The target was sulfide:quinone oxidoreductase from Nitrosomonas.

Target sequence: MSIVTTKLDEKLFITGQISVDDLAEIATAGYQSIICNRPDHEEGETQPTSLELEKAARILGINFIYLPIEVGPVSTRKIESFNKLLTELPGPILAFCNTGNRARALYELN

Starting nanobody, numbered sequentially along the chain like the target: QVQLQESGGGLVMTGGSLRLSCAVSGRTSSVKSMAWFRQAPGKEREFVSGMFRRDGSTYSADSVKDRFTISRDKTKNTVYLQMNSLKPEDTAVYYCAANDFSSRALLGNSILYDYWGQGTQVTVSS

Structure prediction before any mutation:
Amino acid sequence: MSIVTTKLDEKLFITGQISVDDLAEIATAGYQSIICNRPDHEEGETQPTSLELEKAARILGINFIYLPIEVGPVSTRKIESFNKLLTELPGPILAFCNTGNRARALYELN
Amino acid sequence: QVQLQESGGGLVMTGGSLRLSCAVSGRTSSVKSMAWFRQAPGKEREFVSGMFRRDGSTYSADSVKDRFTISRDKTKNTVYLQMNSLKPEDTAVYYCAANDFSSRALLGNSILYDYWGQGTQVTVSS
């Protein structure tokens, strides 16, 4: 199953919620890092936990970062954390939340 | 919003042991990872040991991994650093730090920590 990504920058791409099954495609596409912006337990049983995704990503050699962003106003501190991560992580970077919109907002508020 | 307070520092002889504590207060649920850093006079601050809230996993710098252990007591909101087989080169101010994300690749990067304690002095004498 193919995921739909949007390029925001030379290094940064966004998407909606991913699953463990998506990680092989993500690895094949050459992503070096994933940023999970979706808080665990935001949706019931259908949402994979960040830890499940991280364990699977590590097997495939992908760096995984859990930086949860709640729905609603985004704090300055979260924006700062996101910017520092974009600088420090090897790209290409895939950031996700439920729809990708929170990750997009973090980037655009820079 | 998160306050960190170290304690347990002091003077100890070479080969001795010491346990540092970091009391965590405020909005503790926002903390995703915790770490200990240290800074000796004239040196840059360096990573010592860290842990993740999600699964309790821990990682330590190679120079201390066989002597220092980080741990947590959830009931007291306290993180510890057990330091064994202390050497004069362990002499430093030890800082507790916390941030709002988890990353194994970046655990030792001090610039990424938003909350810091005041530090506690550890002095190891010959």

All structures and outcomes described here were predicted by computer, and none was tested in the laboratory.

The first design made the change D114N in the nanobody's CDR3, and predicted affinity was essentially unchanged. The aspartate had formed a salt bridge with R77, in a target helix. Asparagine, similar in size but neutral, still lay against R77 and formed a hydrogen bond to target S81, while binder Y115 lost its hydrogen bond to R77. The gains and losses apparently balanced, and the starting sequence remained the baseline.

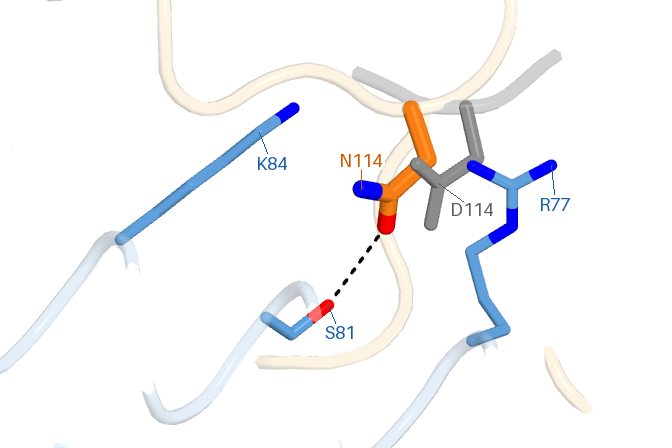
D114N near target R77, S81 and K84, with the old side chain in gray, the new one in orange and target residues in blue. The close-ups each come from a single predicted structure, whose polar contacts are dashed; a bond that most other predictions lack is treated as absent in the text.

R54L, in CDR2, was superior by the score. The arginine had made a hydrogen bond to target S50 and a salt bridge with target E54, besides touching L51 and Y66. Leucine gave up the polar bonds but nestled against S50, L51 and Y66, a partly hydrophobic patch that plausibly suited it. Target E54 also found new partners, a contact with binder F52 and a salt bridge with binder R104. This design became the baseline.

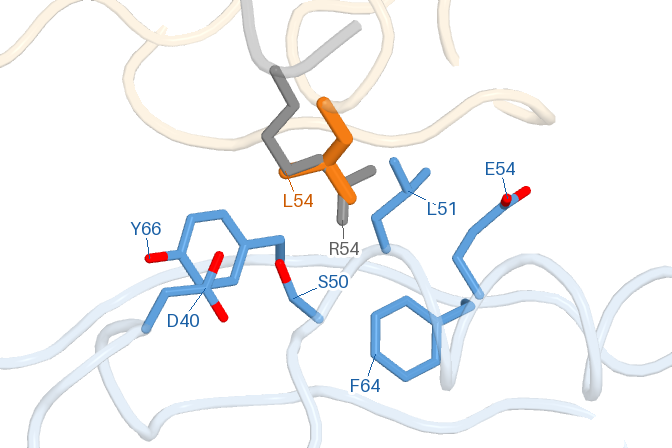
R54L among target S50, L51, E54 and Y66.

When L54W in CDR2 was combined with S103A in CDR3, predicted affinity decreased sharply. The leucine had rested on target S50, L51 and Y66, and the serine on target I65. The new complex could not be modelled reliably, so there were no new contacts to compare. Tryptophan may have been too bulky, but its effect could not be separated from that of the alanine.

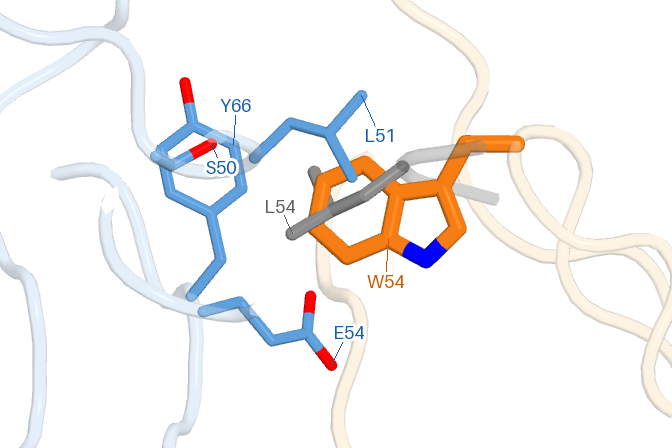
L54W beside target S50, L51, E54 and Y66.

The CDR3 pair F101I and D114Q was far inferior to the baseline by the score. F101 had covered a hydrophobic cluster of target I65, L67 and L85, and D114 in this baseline formed salt bridges with target R77 and K84. An aromatic ring and a negative charge were thus removed together. No dependable binding arrangement emerged to show which loss mattered more.

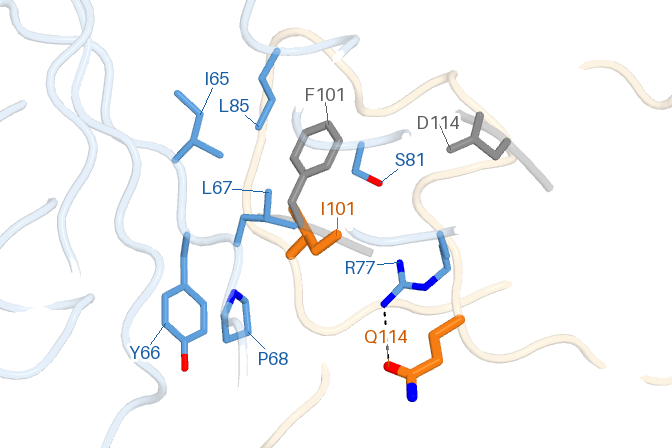
F101I and D114Q with target I65, L67, R77, S81 and L85.

The next design joined L54I in CDR2 to S103Y, A105R and L112F in CDR3, and predicted affinity decreased steeply. Besides altering the leucine next to target L51 and Y66, it placed larger side chains where the binder had met target I65, grazed N63, and lain along K84 and E88. Crowding was a possible cause, but the binder's position was too uncertain to implicate any one change.

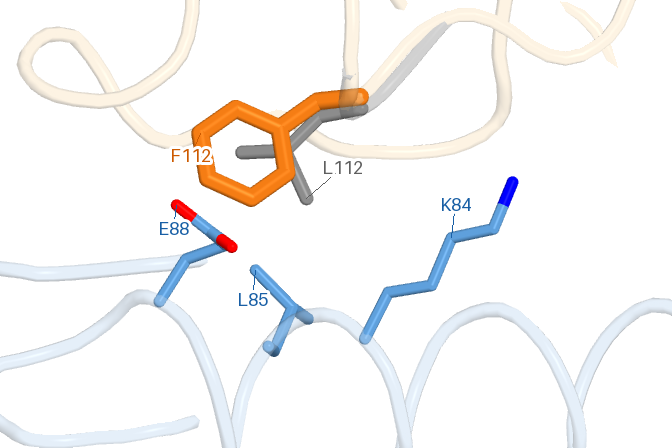
L112F, overlaid on the earlier design's pose, near target K84, L85 and E88.

F101Y, which added only a hydroxyl group to the CDR3 ring, was inferior by the score. Tyrosine kept the contacts with target I65, L67 and L85 and also reached S81, but no hydrogen bond appeared. Placing a polar group in nonpolar surroundings without a partner costs energy, which may explain why the extra contact did not help. The baseline kept phenylalanine.

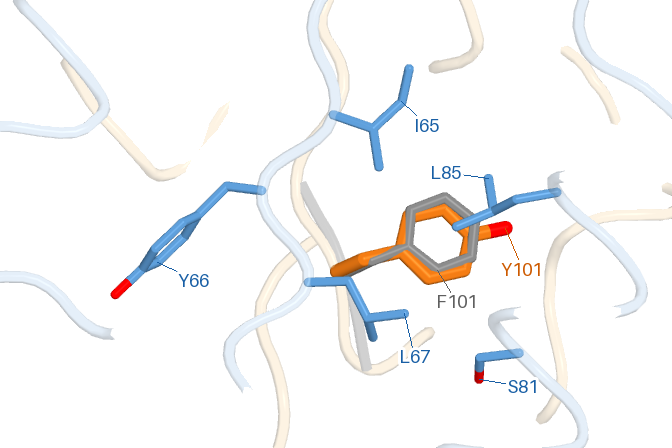
F101Y among target I65, L67, S81 and L85.

With S102F, L106F and L112R, all in CDR3, predicted affinity decreased greatly. Binder S102 had been hydrogen-bonded, backbone to backbone, to Y66 in a target strand. Binder L106 had touched target L89, and L112 had lain against target K84 and E88. The design introduced bulky rings and put a positive charge near both a lysine and a glutamate, but it yielded no trustworthy complex from which to judge these effects.

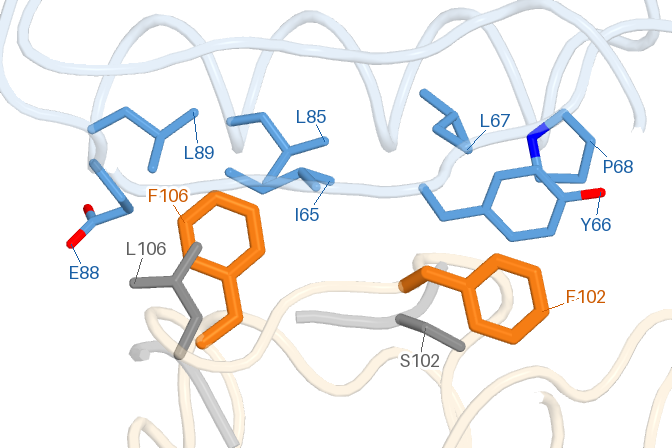
S102F and L106F, overlaid on the earlier design's pose, near target I65, Y66, L85, E88 and L89.

The single CDR2 change F52L was much inferior by the score. Phenylalanine had leaned against target E54, whereas leucine made no lasting contact with the target. The effects spread: binder L54 lost touch with target Y66, and binder R104 lost its salt bridge with target E54. The ring therefore seemed to support its neighbors as well as supplying a contact of its own.

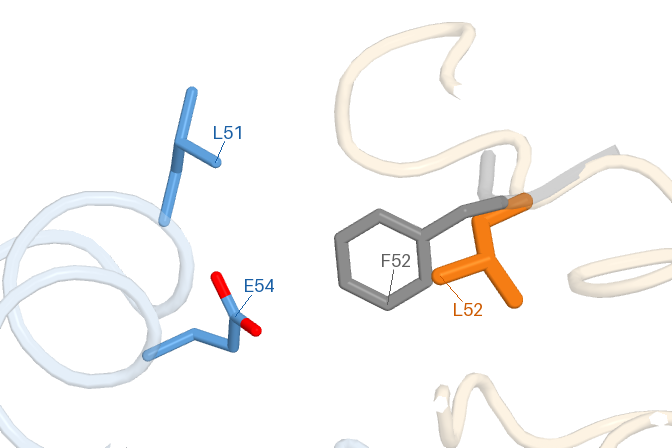
F52L beside target L51 and E54.

Predicted affinity increased with I111R and L112M in CDR3. Isoleucine had only brushed target K84 and E88, but arginine formed a salt bridge with E88. Methionine kept the leucine's contacts with K84 and E88 and extended to the hydrophobic L85 on the same helix, although binder S103 drew away from target I65. Both the charge pairing and the flexible nonpolar chain suited this helix face, and either could have produced the gain. Both entered the baseline.

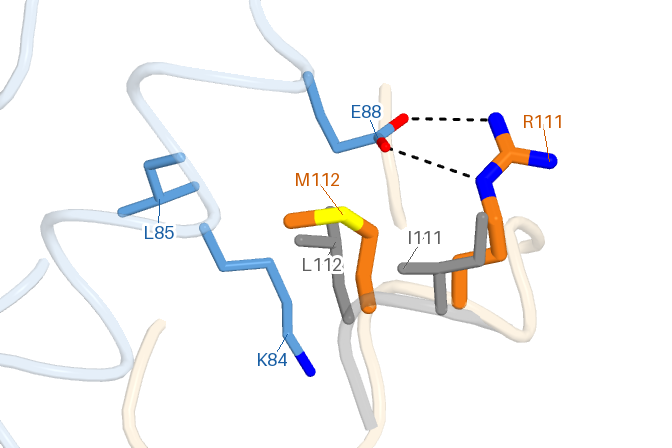
I111R and L112M against target K84, L85 and E88.

A design carrying L54Y and D55T in CDR2 with Y113V and D114E in CDR3 was far inferior by the score. Binder L54 and D55 had both touched target L51, D114 had paired with target R77 and K84, and Y113 had no persistent target contact. Glutamate preserved the charge at 114, while tyrosine added bulk at 54. The model could not place this binder with confidence, leaving the cause unresolved.

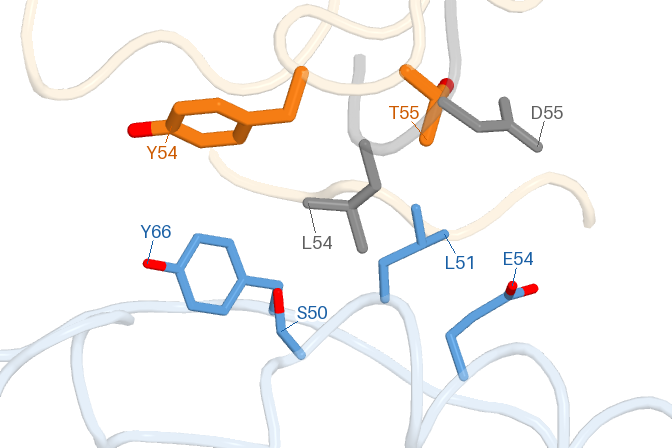
L54Y and D55T, overlaid on the earlier design's pose, near target S50, L51, E54 and Y66.

L54K in CDR2, together with N99Q in CDR3, decreased predicted affinity substantially. Like the original arginine, lysine bonded to target S50 and formed a salt bridge with target E54. It still touched L51 but lacked the leucine's contact with Y66, and binder F52 and R104 both lost their interactions with target E54. The lysine may have competed with them for that glutamate. Position 99 stayed clear of the target, though an indirect effect of the glutamine could not be excluded.

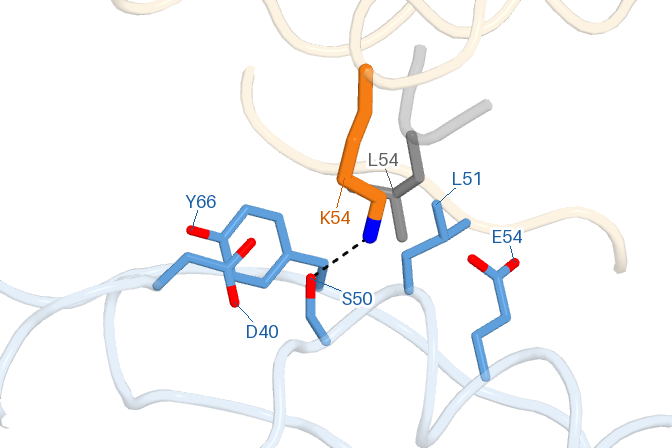
L54K among target S50, L51, E54 and Y66.

S103P in CDR3 proved greatly inferior by the score. The serine had only skimmed target F64 and I65, yet with proline no reliable complex was obtained. Proline restricts the backbone and lacks an amide hydrogen, so it may have distorted the segment in which the adjacent binder S102 bonded to the target strand. A residue with little direct contact could still matter to the shape of the loop.

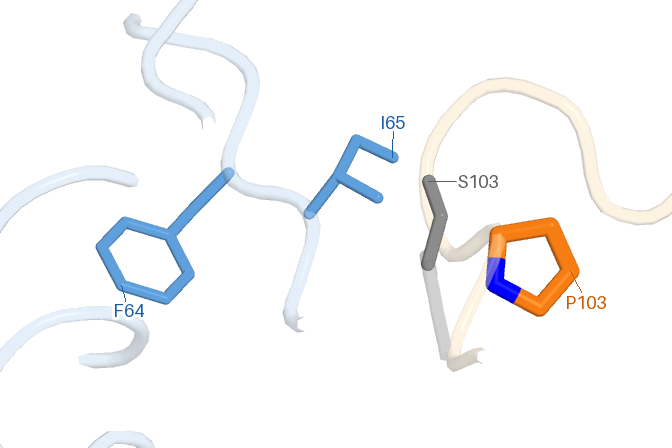
S103P next to target F64 and I65.

Lengthening an acidic CDR3 side chain by D100E decreased predicted affinity. The aspartate had been hydrogen-bonded to target S81. Glutamate instead reached target R77 and formed a salt bridge with K78, while binder L106 gained a contact with target E88 and binder D55 came close to the like-charged target E54. The lost hydrogen bond and the repulsion may have outweighed the new ion pair. The change was not retained.

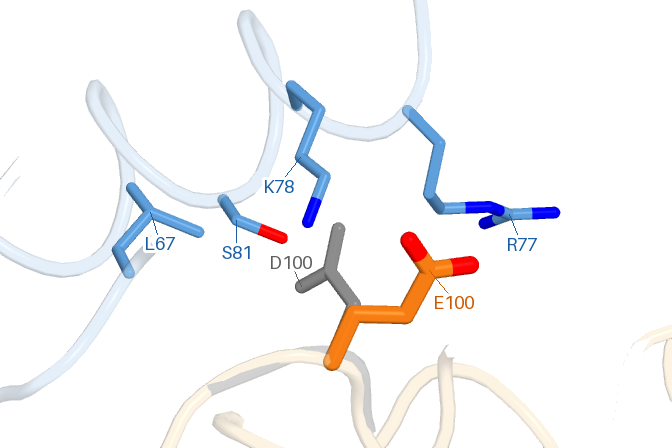
D100E near target L67, R77, K78 and S81.

D114Y, also in CDR3, was inferior to the baseline by the score. Tyrosine gave up the salt bridges with target R77 and K84, but spread across R77, E80, S81 and K84 and hydrogen-bonded to the helix backbone. Meanwhile binder F52 lost target E54, and binder L54 lost target S50 and Y66. Since neutral asparagine had been tolerated earlier, bulk seemed a likelier cause than charge, with the ring perhaps loosening CDR2 at the far side of the interface.

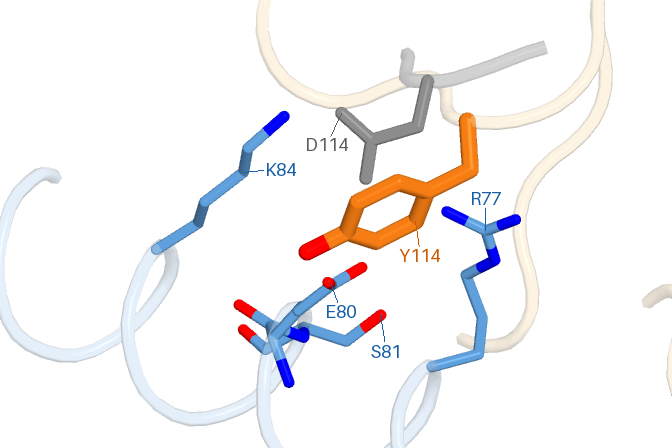
D114Y along target R77, E80, S81 and K84.

T28G and V31T in CDR1, combined with D100E and N109R in CDR3, increased predicted affinity. Asparagine 109 had scarcely reached target E88, whereas arginine formed a salt bridge with it, and binder R111 settled against the same residue. Glutamate 100 lay against target R77 and S81, and neither CDR1 position made sustained target contact. Binder K32 lost target P68, and binder D114 and Y115 lost their polar bonds to R77, though D114 gained a hydrogen bond to S81. As D100E alone had been unfavorable, the new salt bridge was a plausible but unproven source of the gain. All four changes passed into the baseline.

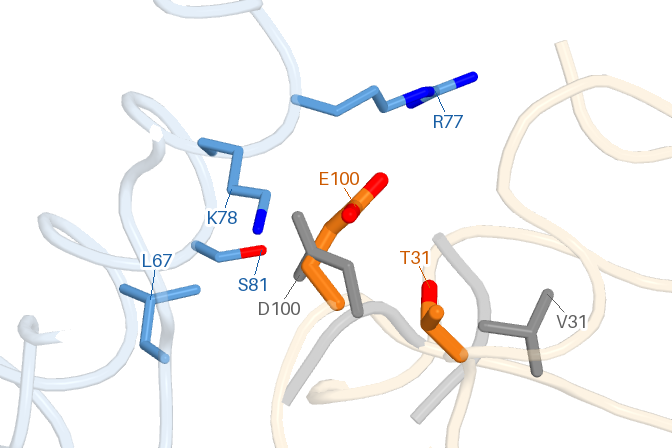
D100E and V31T, with target L67, R77, K78 and S81.

The CDR3 changes N99L, S110E and D114T gave a design that was superior by the score. Threonine kept the aspartate's contact with target R77 and its hydrogen bond to S81, but gave up the salt bridge with K84. Positions 99 and 110 did not engage the target before or after. Elsewhere, binder T31 came to rest on target Y66 and P68, and binder S102 on Y66, while binder D55 and L106 left target L51 and L89. The changes may have subtly reseated the loops, although none could be credited individually. This became the new baseline.

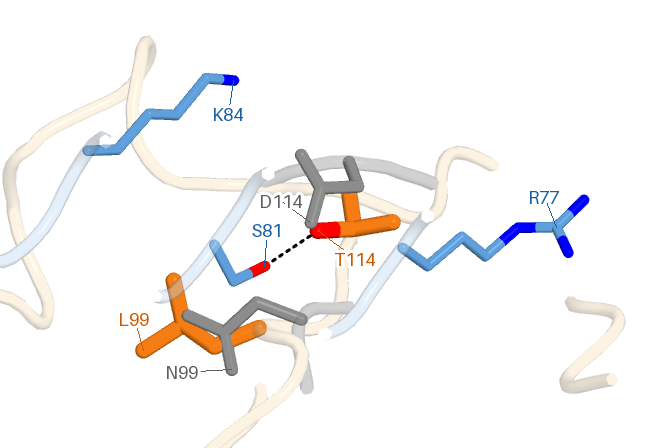
D114T and N99L, with target R77, S81 and K84.

Predicted affinity decreased markedly with L54F in CDR2 and A105Y in CDR3. Leucine had fitted against target S50, L51, E54 and Y66, but phenylalanine only grazed R58. Tyrosine reached target L89 and P90, whereas alanine had lightly touched N63. The binder moved on the target, and although it gained some contacts, its T31 lost Y66 and P68 and its F52 lost target E54. Either ring might have forced the movement.

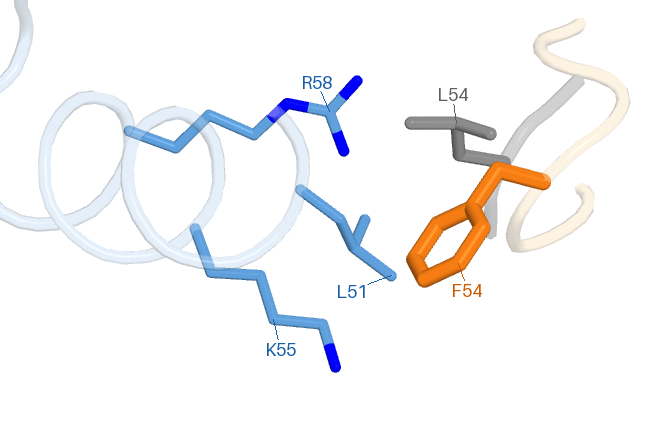
L54F near target L51, K55 and R58, with the old binder overlaid on the new pose.

A design with F52I in CDR2 and S102F, R109N and Y115R in CDR3 was far inferior by the score. Isoleucine lost the contact with target E54, as leucine had at this position. Asparagine reduced the salt bridge with target E88 to a hydrogen bond, and arginine 115 brought a positive charge beside target R77. Phenylalanine 102 kept the backbone bond to target Y66 and added contacts with S50, E54 and F64, but binder T31 lost Y66 and P68. Several of these effects could have contributed.

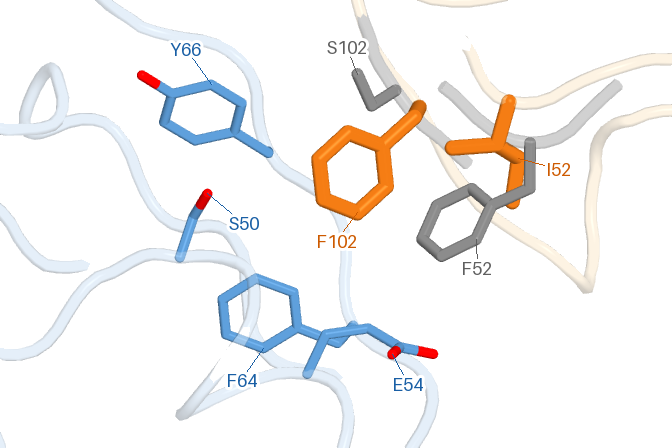
S102F and F52I, with target S50, E54, F64 and Y66.

T31Y in CDR1 caused a large decrease in predicted affinity. Threonine had sat against target Y66 and P68, but tyrosine held no contact with the target, and the binder adopted a different position. Binder F52 and D55 now met target R58, while F52 and L54 lost target E54. The ring was probably too large for the space that threonine had occupied, and the baseline stood.

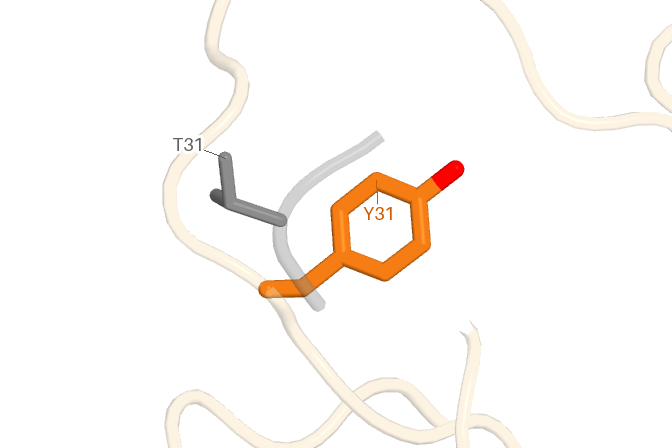
T31Y, with the old binder overlaid on the new pose and no target residue near enough to be drawn.

The best design was therefore the one completed by N99L, S110E and D114T, which also carried T28G, V31T, R54L, D100E, N109R, I111R and L112M. It was far superior to the starting nanobody by the score, and its interface was predicted with confidence.

Final sequence: QVQLQESGGGLVMTGGSLRLSCAVSGRGSSTKSMAWFRQAPGKEREFVSGMFRLDGSTYSADSVKDRFTISRDKTKNTVYLQMNSLKPEDTAVYYCAALEFSSRALLGRERMYTYWGQGTQVTVSS

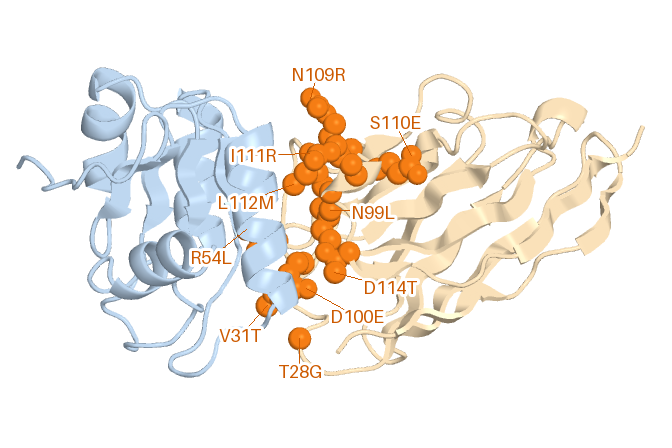
The whole final complex, with the target in pale blue, the binder in pale orange and side chains that differ from the start as orange spheres.

For this target, the predictions favored a CDR3 that bonded to the backbone of Y66 through binder residue 102 and covered target I65, L67 and L85 with phenylalanine at 101. In CDR2 they favored leucine at 54 against target L51 and Y66, and phenylalanine at 52 against target E54, which also paired with binder R104. A compact residue at binder position 31 suited target Y66 and P68. Along the target helix from R77 to E88, the preferred design had arginines at 109 and 111 facing E88, methionine at 112 reaching L85, and a small polar residue at 114 bonded to S81, although these arrived in combinations.

The predictions disfavored tyrosine at binder positions 31, 101 and 114, proline at 103, and loss of the ring at 52. Aromatic or positively charged residues at 54 also fared poorly, though only arginine was compared with leucine in isolation. Added contacts and salt bridges did not reliably increase predicted affinity, particularly when they came at the expense of the CDR2 contacts around target E54 and Y66.